Student: The site has a loop phenylalanine, with a methionine and a tryptophan on strands nearby. It belongs to a DUF1905 domain-containing protein from an unclassified Modestobacter, and the design is an 86-residue minibinder that meets it with two helices.

Target: MTTTSQPVDAAFSCVIAKDGAFPTYLELPGSAEVLGTRRAVRVAGTLDGHPFAATLMPSGRGPHWLPLKKALCAQIGKSEAGAPVQVHLAERAG

Starting binder: GEEEEELYSEEEKAILRDVREWLDEGMQYAMREIKKRFAAAGGESEDALATYRERIREVKRKYSDMRREVYRDLREEREEREKAAQ

Predicted structure:
Amino acid sequence: MTTTSQPVDAAFSCVIAKDGAFPTYLELPGSAEVLGTRRAVRVAGTLDGHPFAATLMPSGRGPHWLPLKKALCAQIGKSEAGAPVQVHLAERAG
Amino acid sequence: GEEEEELYSEEEKAILRDVREWLDEGMQYAMREIKKRFAAAGGESEDALATYRERIREVKRKYSDMRREVYRDLREEREEREKAAQ
């Protein structure tokens, strides 16, 4: 999020998901409509108030998945499937 | 690689790097978890081995599908930009 970005003001109430095939992630319901794309996109904002930046991954069905890397899990103090996480997206690339 | 350096913008390269990183980390995690379950189930029966192999195949397919989708999407975005510039 350095040279070109757009402001976004979108909030999502998510729970941590683990698919047996994918590591921990958050599914963002309605994100394709909010962001205007189903494709991978770089975003920045907060997870439970903690700043983050990441690439949102396409789910193949519309909602994006936000990968929860180990460092992000440590920052928010949560890593278990089902744990609630509040996501706010403040900006996106593009 | 070298083809990515020539074809993709810095932002697109960052997306691809993040995708690869997540998929690589996820694959390693998934393989460890499947291996643990196989060992915990005894790891000797033909049924357990078949289940283990099928789960491995499923994980590889899901990861391959996501990688393919991201590359396809970047290609389509380039084509859309090129068409709009004509």

Tutor: Structures and binding effects alike come from a computer model, and none is measured. Each candidate is compared with the parent, the best design so far. Substituted residues are the binder's, and the partners they touch are the target's.

Student: In S45→D/M66→A/D73→H/E80→A, the original M66 rests against F22 and W65, D73 and E80 meet R39, and S45 is free. True or false: predicted binding weakens?

Tutor: True. A66 loses W65, both R39 contacts go, and the pose shifts. Alanine may be too short for that aromatic patch, though no substitution is isolated.

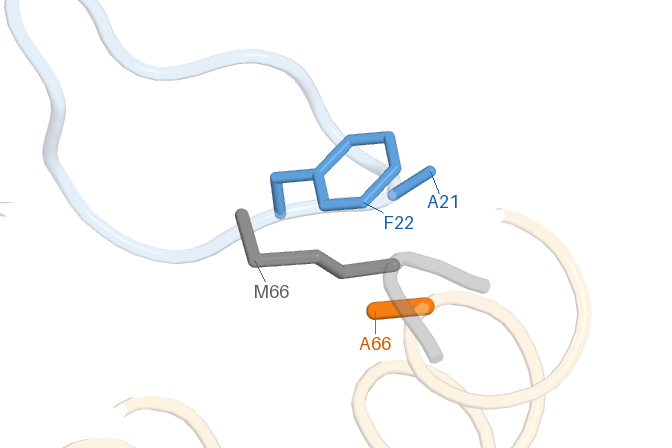
M66→A near target A21 and F22, with the old binder overlaid on the new pose, the old side chain gray, the new orange and the target blue. Dashes in these pictures mark polar contacts in a single prediction; only those that persist from model to model count as bonds in the text.

Student: V19 touches M57, while Y63 lies against A21 and F22 and hydrogen-bonds to A21's backbone. What consequence does V19→W/Y63→F have?

Tutor: Predicted binding becomes weaker. Both keep their neighbours, but phenylalanine has no hydroxyl for the hydrogen bond. That loss, or tryptophan's bulk, could be responsible.

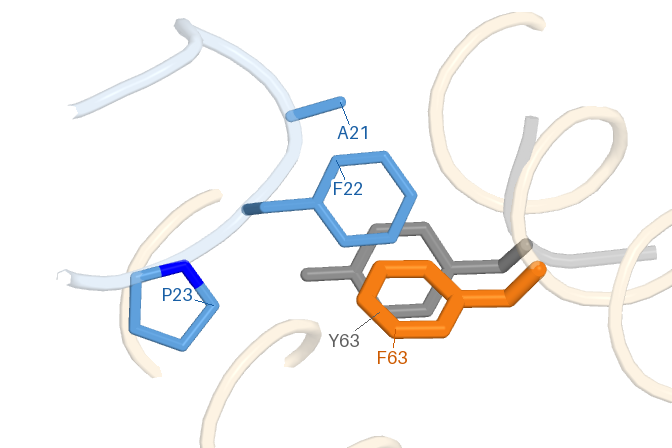
Y63→F beside target A21, F22 and P23.

Student: R55 grazes G20 and A21, and D73 touches R39. Is binding better after R55→H/D73→E, or not?

Tutor: It is predicted to be worse. E73 keeps R39, but H55 is out of contact, and binder V59 and E69 lose target A21 and P58. Those indirect losses may matter.

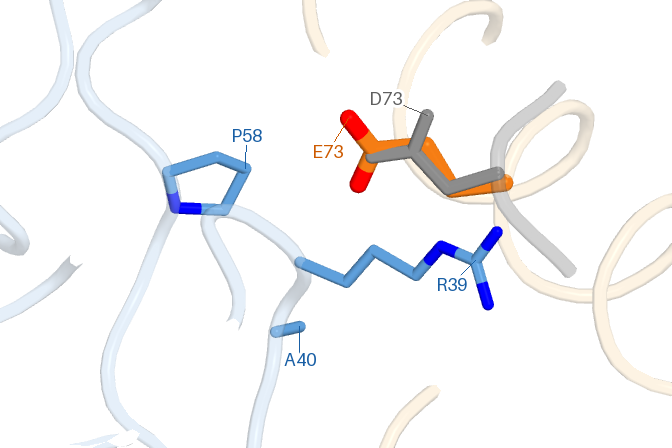
D73→E beside target R39, A40 and P58.

Student: K62 forms a salt bridge with D19 and touches F22, while E77 and E80 pair with R39. How does R55→N/K62→F/E77→R/E80→A affect the bound state?

Tutor: It is destabilised in the model. F62 meets F22 and W65, but those salt bridges vanish, as does binder Y63's hydrogen bond. R77 bonds to A40's backbone, yet probably repels R39.

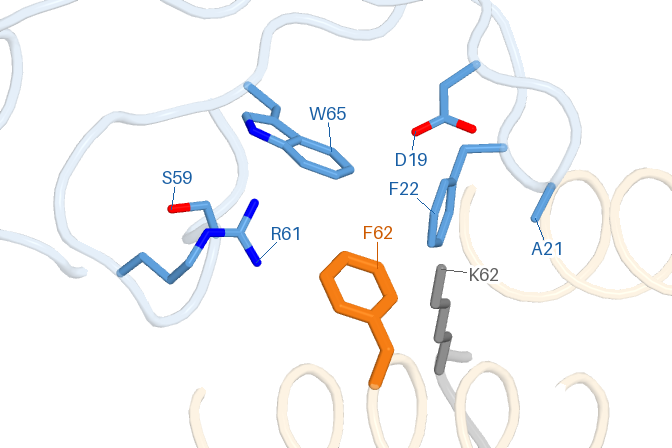
K62→F near target D19, F22 and W65.

Student: On the second helix, E69 touches P58 and D73 touches R39. Is E69→M/D73→H harmful or helpful to the complex?

Tutor: Helpful, by prediction, and this becomes the parent. M69 lies along P58, S59 and G60, while H73 spans R38, R39 and P58. Broader packing across these loops apparently outweighs the lost salt bridges from binder E76 and E80 to R39.

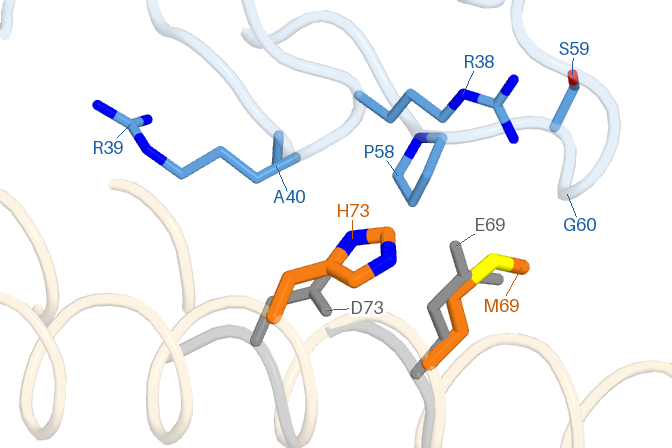
E69→M/D73→H among target R38, R39, P58, S59 and G60.

Student: Now I15 touches A40 and R42, D18 hydrogen-bonds to T55, V70 meets P58, and E77 pairs with R39. True or false: I15→L/D18→E/V70→L/E77→D strengthens binding?

Tutor: False, predicted binding is far weaker. E18 gains a salt bridge to R42, but L15 trades R42 for T55 and M57, D77 loses its bridge, and the pose shifts. Similar chemistry in a different shape seems to spoil the fit.

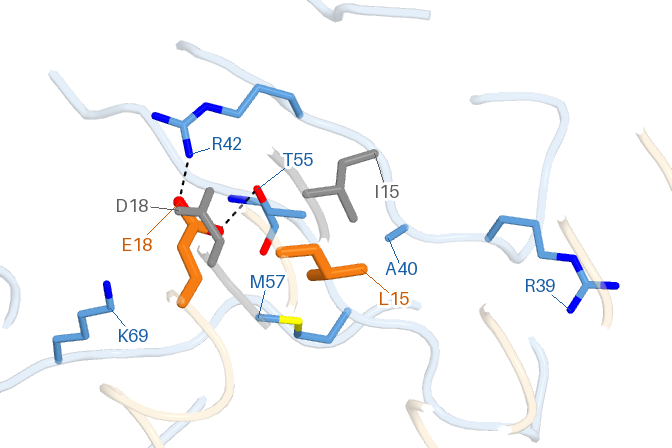
I15→L/D18→E near target A40, R42, T55 and M57.

Student: With I15 against A40 and R42, and R55 lacking a steady partner, what does I15→M/R55→N do to binding?

Tutor: It is predicted to become far weaker. No reliable arrangement emerges, so there are no contacts to interpret. A need for isoleucine's branched shape is only a guess.

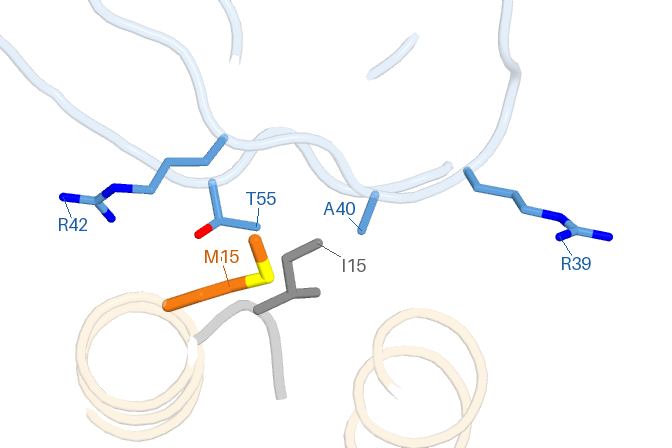
I15→M with target A40, R42 and T55.

Student: E11 pairs with R42 and touches A93. W22 meets F22, M57 and P67; M66 meets F22, P58 and W65; H73 meets R38, R39 and P58. How would you characterise E11→V/W22→F/M66→L/H73→Y?

Tutor: The modelled bound state is destabilised. The new phenylalanine keeps tryptophan's partners and Y73 adds a hydrogen bond to R38, but V11 loses the salt bridge and L66 loses W65, which are plausible costs.

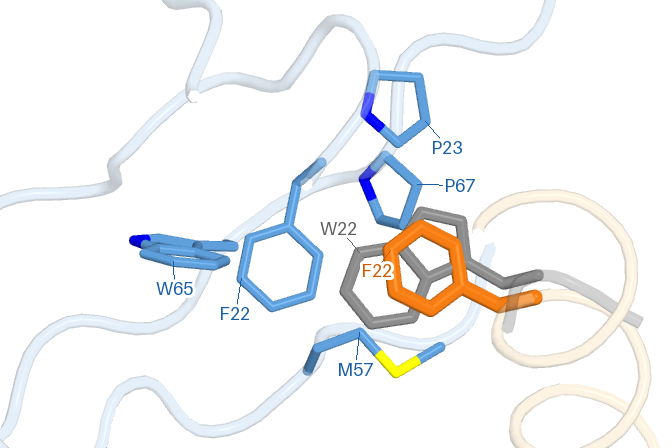
W22→F among target F22, P23, M57, W65 and P67.

Student: E11→T/E33→R changes that same partner of R42, plus a glutamate with no steady contact. Harmful or helpful?

Tutor: Harmful, in the prediction. T11 keeps only A93, and R33 just brushes G20. Losing the charge pair with R42 may contribute, although binder E76 and E80 regain theirs with R39.

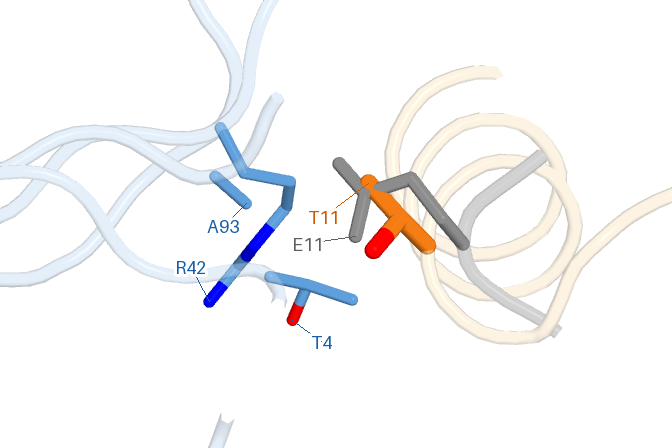
E11→T near target T4, R42 and A93.

Student: K62 pairs with D19 and touches A21 and F22, M69 and H73 cover the P58 and R39 loops, and E44 is free. True or false: E44→P/K62→M/M69→S/H73→E weakens binding?

Tutor: True, as computed. M62 loses the salt bridge, S69 hardly reaches its loop, and E73 leaves P58, as does binder M66. Thinner packing around that proline is a likely cost.

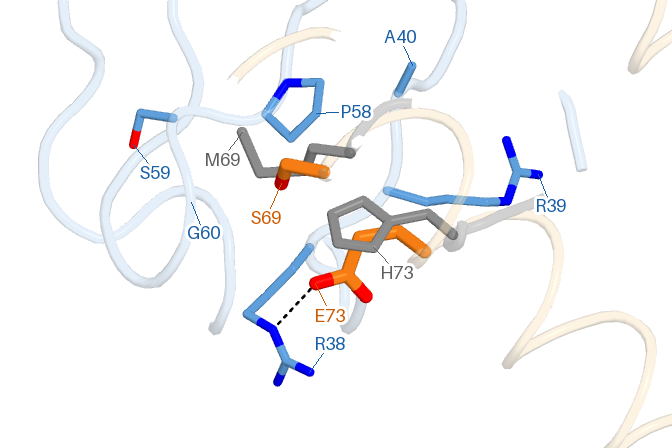
M69→S/H73→E near target R38, R39, P58 and G60.

Student: E21 pairs with K69, which E25 grazes; G26 skims A21 and P23; E77 pairs with R39. Is binding better after E21→R/E25→K/G26→L/E77→D?

Tutor: No, it is predicted to be far worse. D77 keeps its bridge and K25 has no partner, but R21 puts positive charge beside K69. L26 reaches F22 while packing elsewhere is lost. Repulsion and crowding could both contribute.

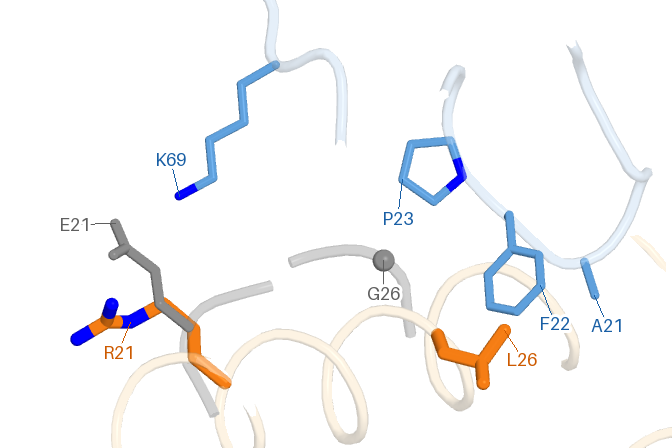
E21→R/G26→L near target A21, F22, P23 and K69.

Student: E11 and A14 meet R42, while E21 and E25 face K69. What impact does E11→Q/A14→K/E21→N/E25→K have on the bound state?

Tutor: Its predicted stability is essentially unaltered, and the parent stays. The salt bridges to R42 and K69 go, and K14 sits beside a like charge. New packing, of binder I15 on T55 and binder W22 on P23, may compensate, so those bridges do not look indispensable.

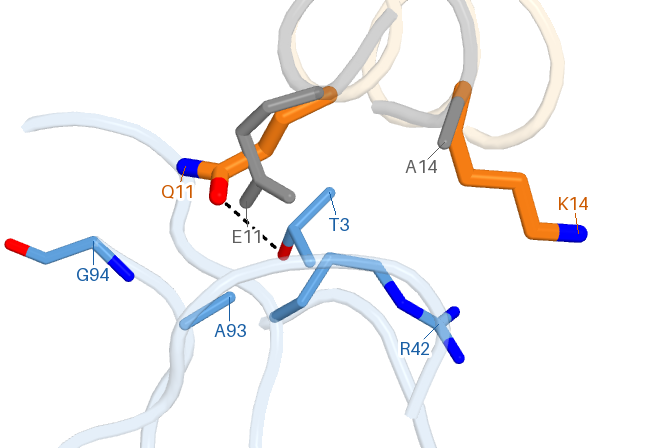
E11→Q/A14→K near target T3, R42 and A93.

Student: Neither E10 nor E58 steadily touches the target. Does E10→A/E58→R harm or help the complex?

Tutor: It harms it, according to the model. Neither new residue finds a partner, and the contacts do not explain the result.

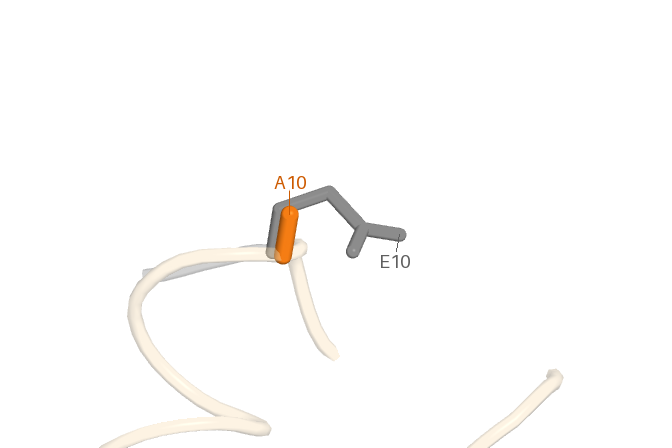
E10→A, with no target residue close enough to draw.

Student: W22 sits against F22, M57 and P67, G26 skims A21 and P23, and R55 and E58 are free. True or false: W22→F/G26→S/R55→N/E58→R weakens binding?

Tutor: False, predicted binding strengthens, and this becomes the parent. Binder F22 keeps tryptophan's partners, S26 touches target F22, and N55 and R58 stay free. Binder Y29 gains K18, A21 and a hydrogen bond to D19's backbone, while binder K62 loses its bridge. The first helix may fit this loop better, but no substitution earns sole credit, and all except G26→S also appear in losing candidates.

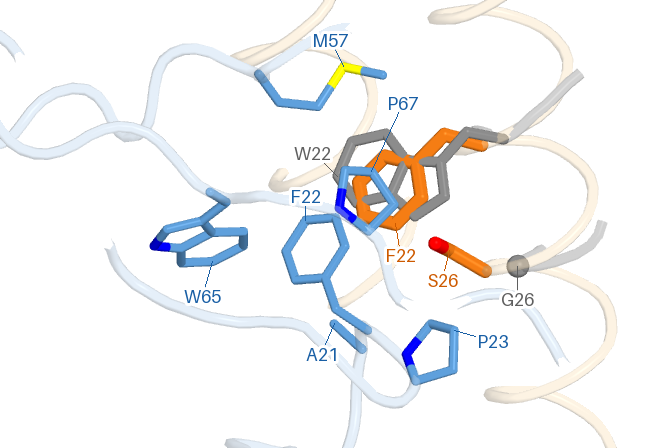
W22→F/G26→S among target A21, F22, M57 and P67.

Student: K62 and M66 both touch target F22, and M66 also reaches M57 and W65. What consequence does K62→F/M66→A have?

Tutor: Expected binding becomes far weaker, and the model cannot place the binder with confidence. Shortening M66 plausibly empties a hydrophobic patch, but K62→F may share the blame.

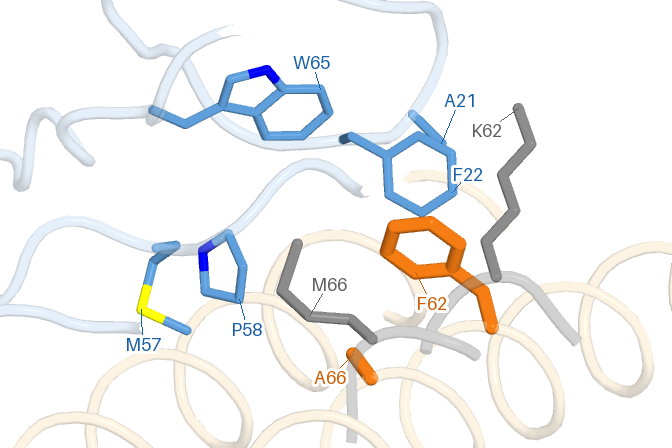
K62→F/M66→A with target F22, M57 and W65.

Student: D18 bonds to T55, Y29 lines the loop from K18 to P23, V59 touches A21, and M69 meets P58 and G60. Is binding better after D18→E/Y29→M/V59→Y/M69→V, or not?

Tutor: It is far worse in the prediction. E18 bridges to R42, Y59 finds target F22 and V69 keeps its partners, but M29 has no steady contact and the pose shifts. Losing tyrosine's broad ring and hydrogen bond is a likely contributor.

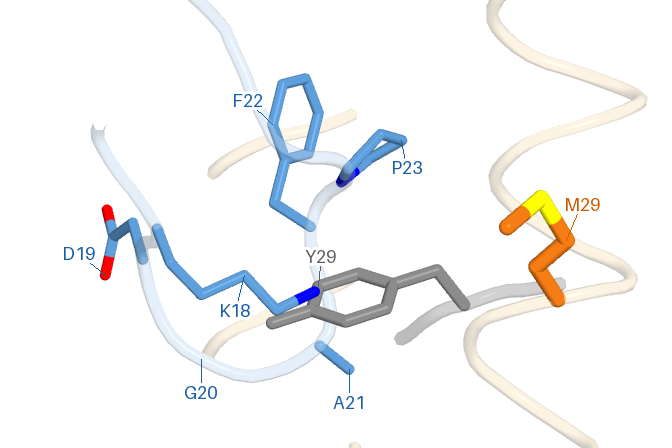
Y29→M beside the target loop from K18 to P23.

Student: E11 now touches T3, R42 and A93, and A30 grazes G20 and A21. How would you characterise the impact of E11→Y/A30→E?

Tutor: The modelled bound state is greatly destabilised. Y11 bonds to the backbones of R42 and A93, and E30 meets A21, but binder Y29 loses K18 and its bond to D19. Larger side chains may disturb the helix's seating.

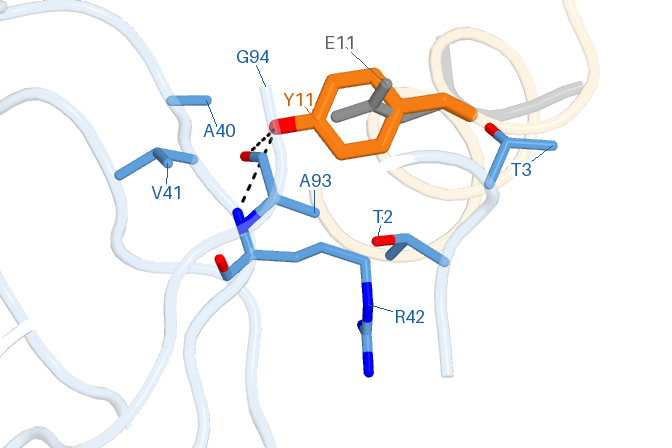
E11→Y near target R42, A93 and G94.

Student: D18 bonds to T55, E25 grazes K69, Y63 bonds to A21, and M66 meets target F22, M57 and W65. Is D18→E/E25→V/Y63→Q/M66→L harmful or helpful?

Tutor: Harmful, by prediction. E18 keeps T55 and V25 brushes P23, but Q63 loses the hydrogen bond and ring packing, and L66 trades M57 and W65 for P58. Poorer cover of the hydrophobic patch may explain it.

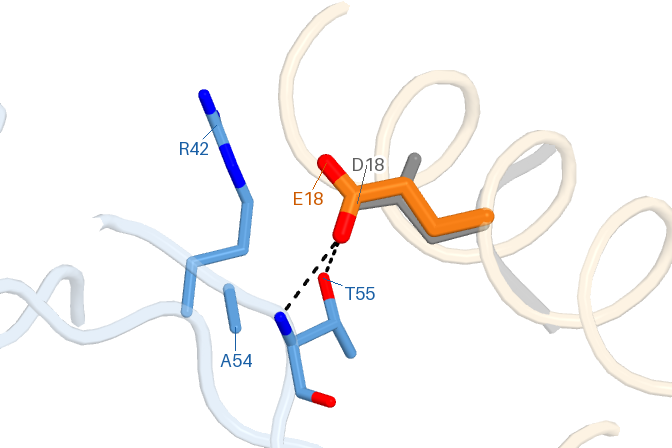
D18→E near target R42, A54 and T55.

Student: Which design comes out best overall?

Tutor: The one carrying E69→M/D73→H and W22→F/G26→S/R55→N/E58→R. It is predicted to bind far better than the start, with a confidently modelled interface.

Final binder: GEEEEELYSEEEKAILRDVREFLDESMQYAMREIKKRFAAAGGESEDALATYRENIRRVKRKYSDMRRMVYRHLREEREEREKAAQ

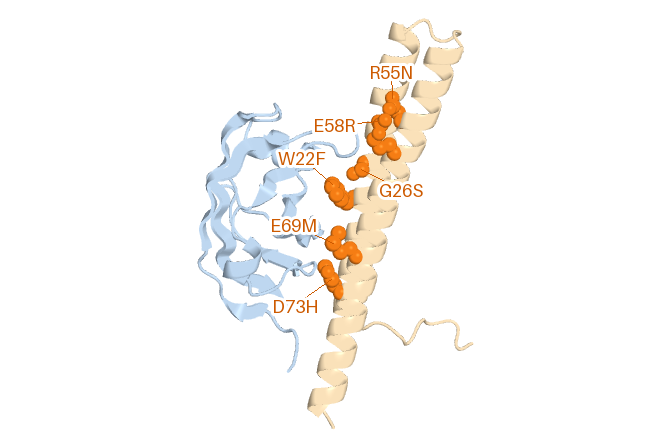
The final complex, with the target pale blue, the binder pale orange and side chains that differ from the start as orange spheres.

Student: What does this target want from a binder?

Tutor: The predictions favour hydrophobic cover of target F22, M57 and W65, using an aromatic ring at binder position 22 and methionine at 66. They favour tyrosines at 29 and 63, which both pack against the target's F22 loop and hydrogen-bond to its backbone, and methionine at 69 with histidine at 73 around target P58 and R39. On the strands, binder I15 and the short acid D18 suit target R42 and T55.

Since the substitutions come in groups, these preferences are inferences. The predictions argue against shrinking binder positions 66 or 69, adding bulk at 26 or 30, and placing arginine at 21 or 77, opposite target K69 and R39. An added salt bridge or hydrogen bond seems a poor trade when it costs the close fit around the target's loops.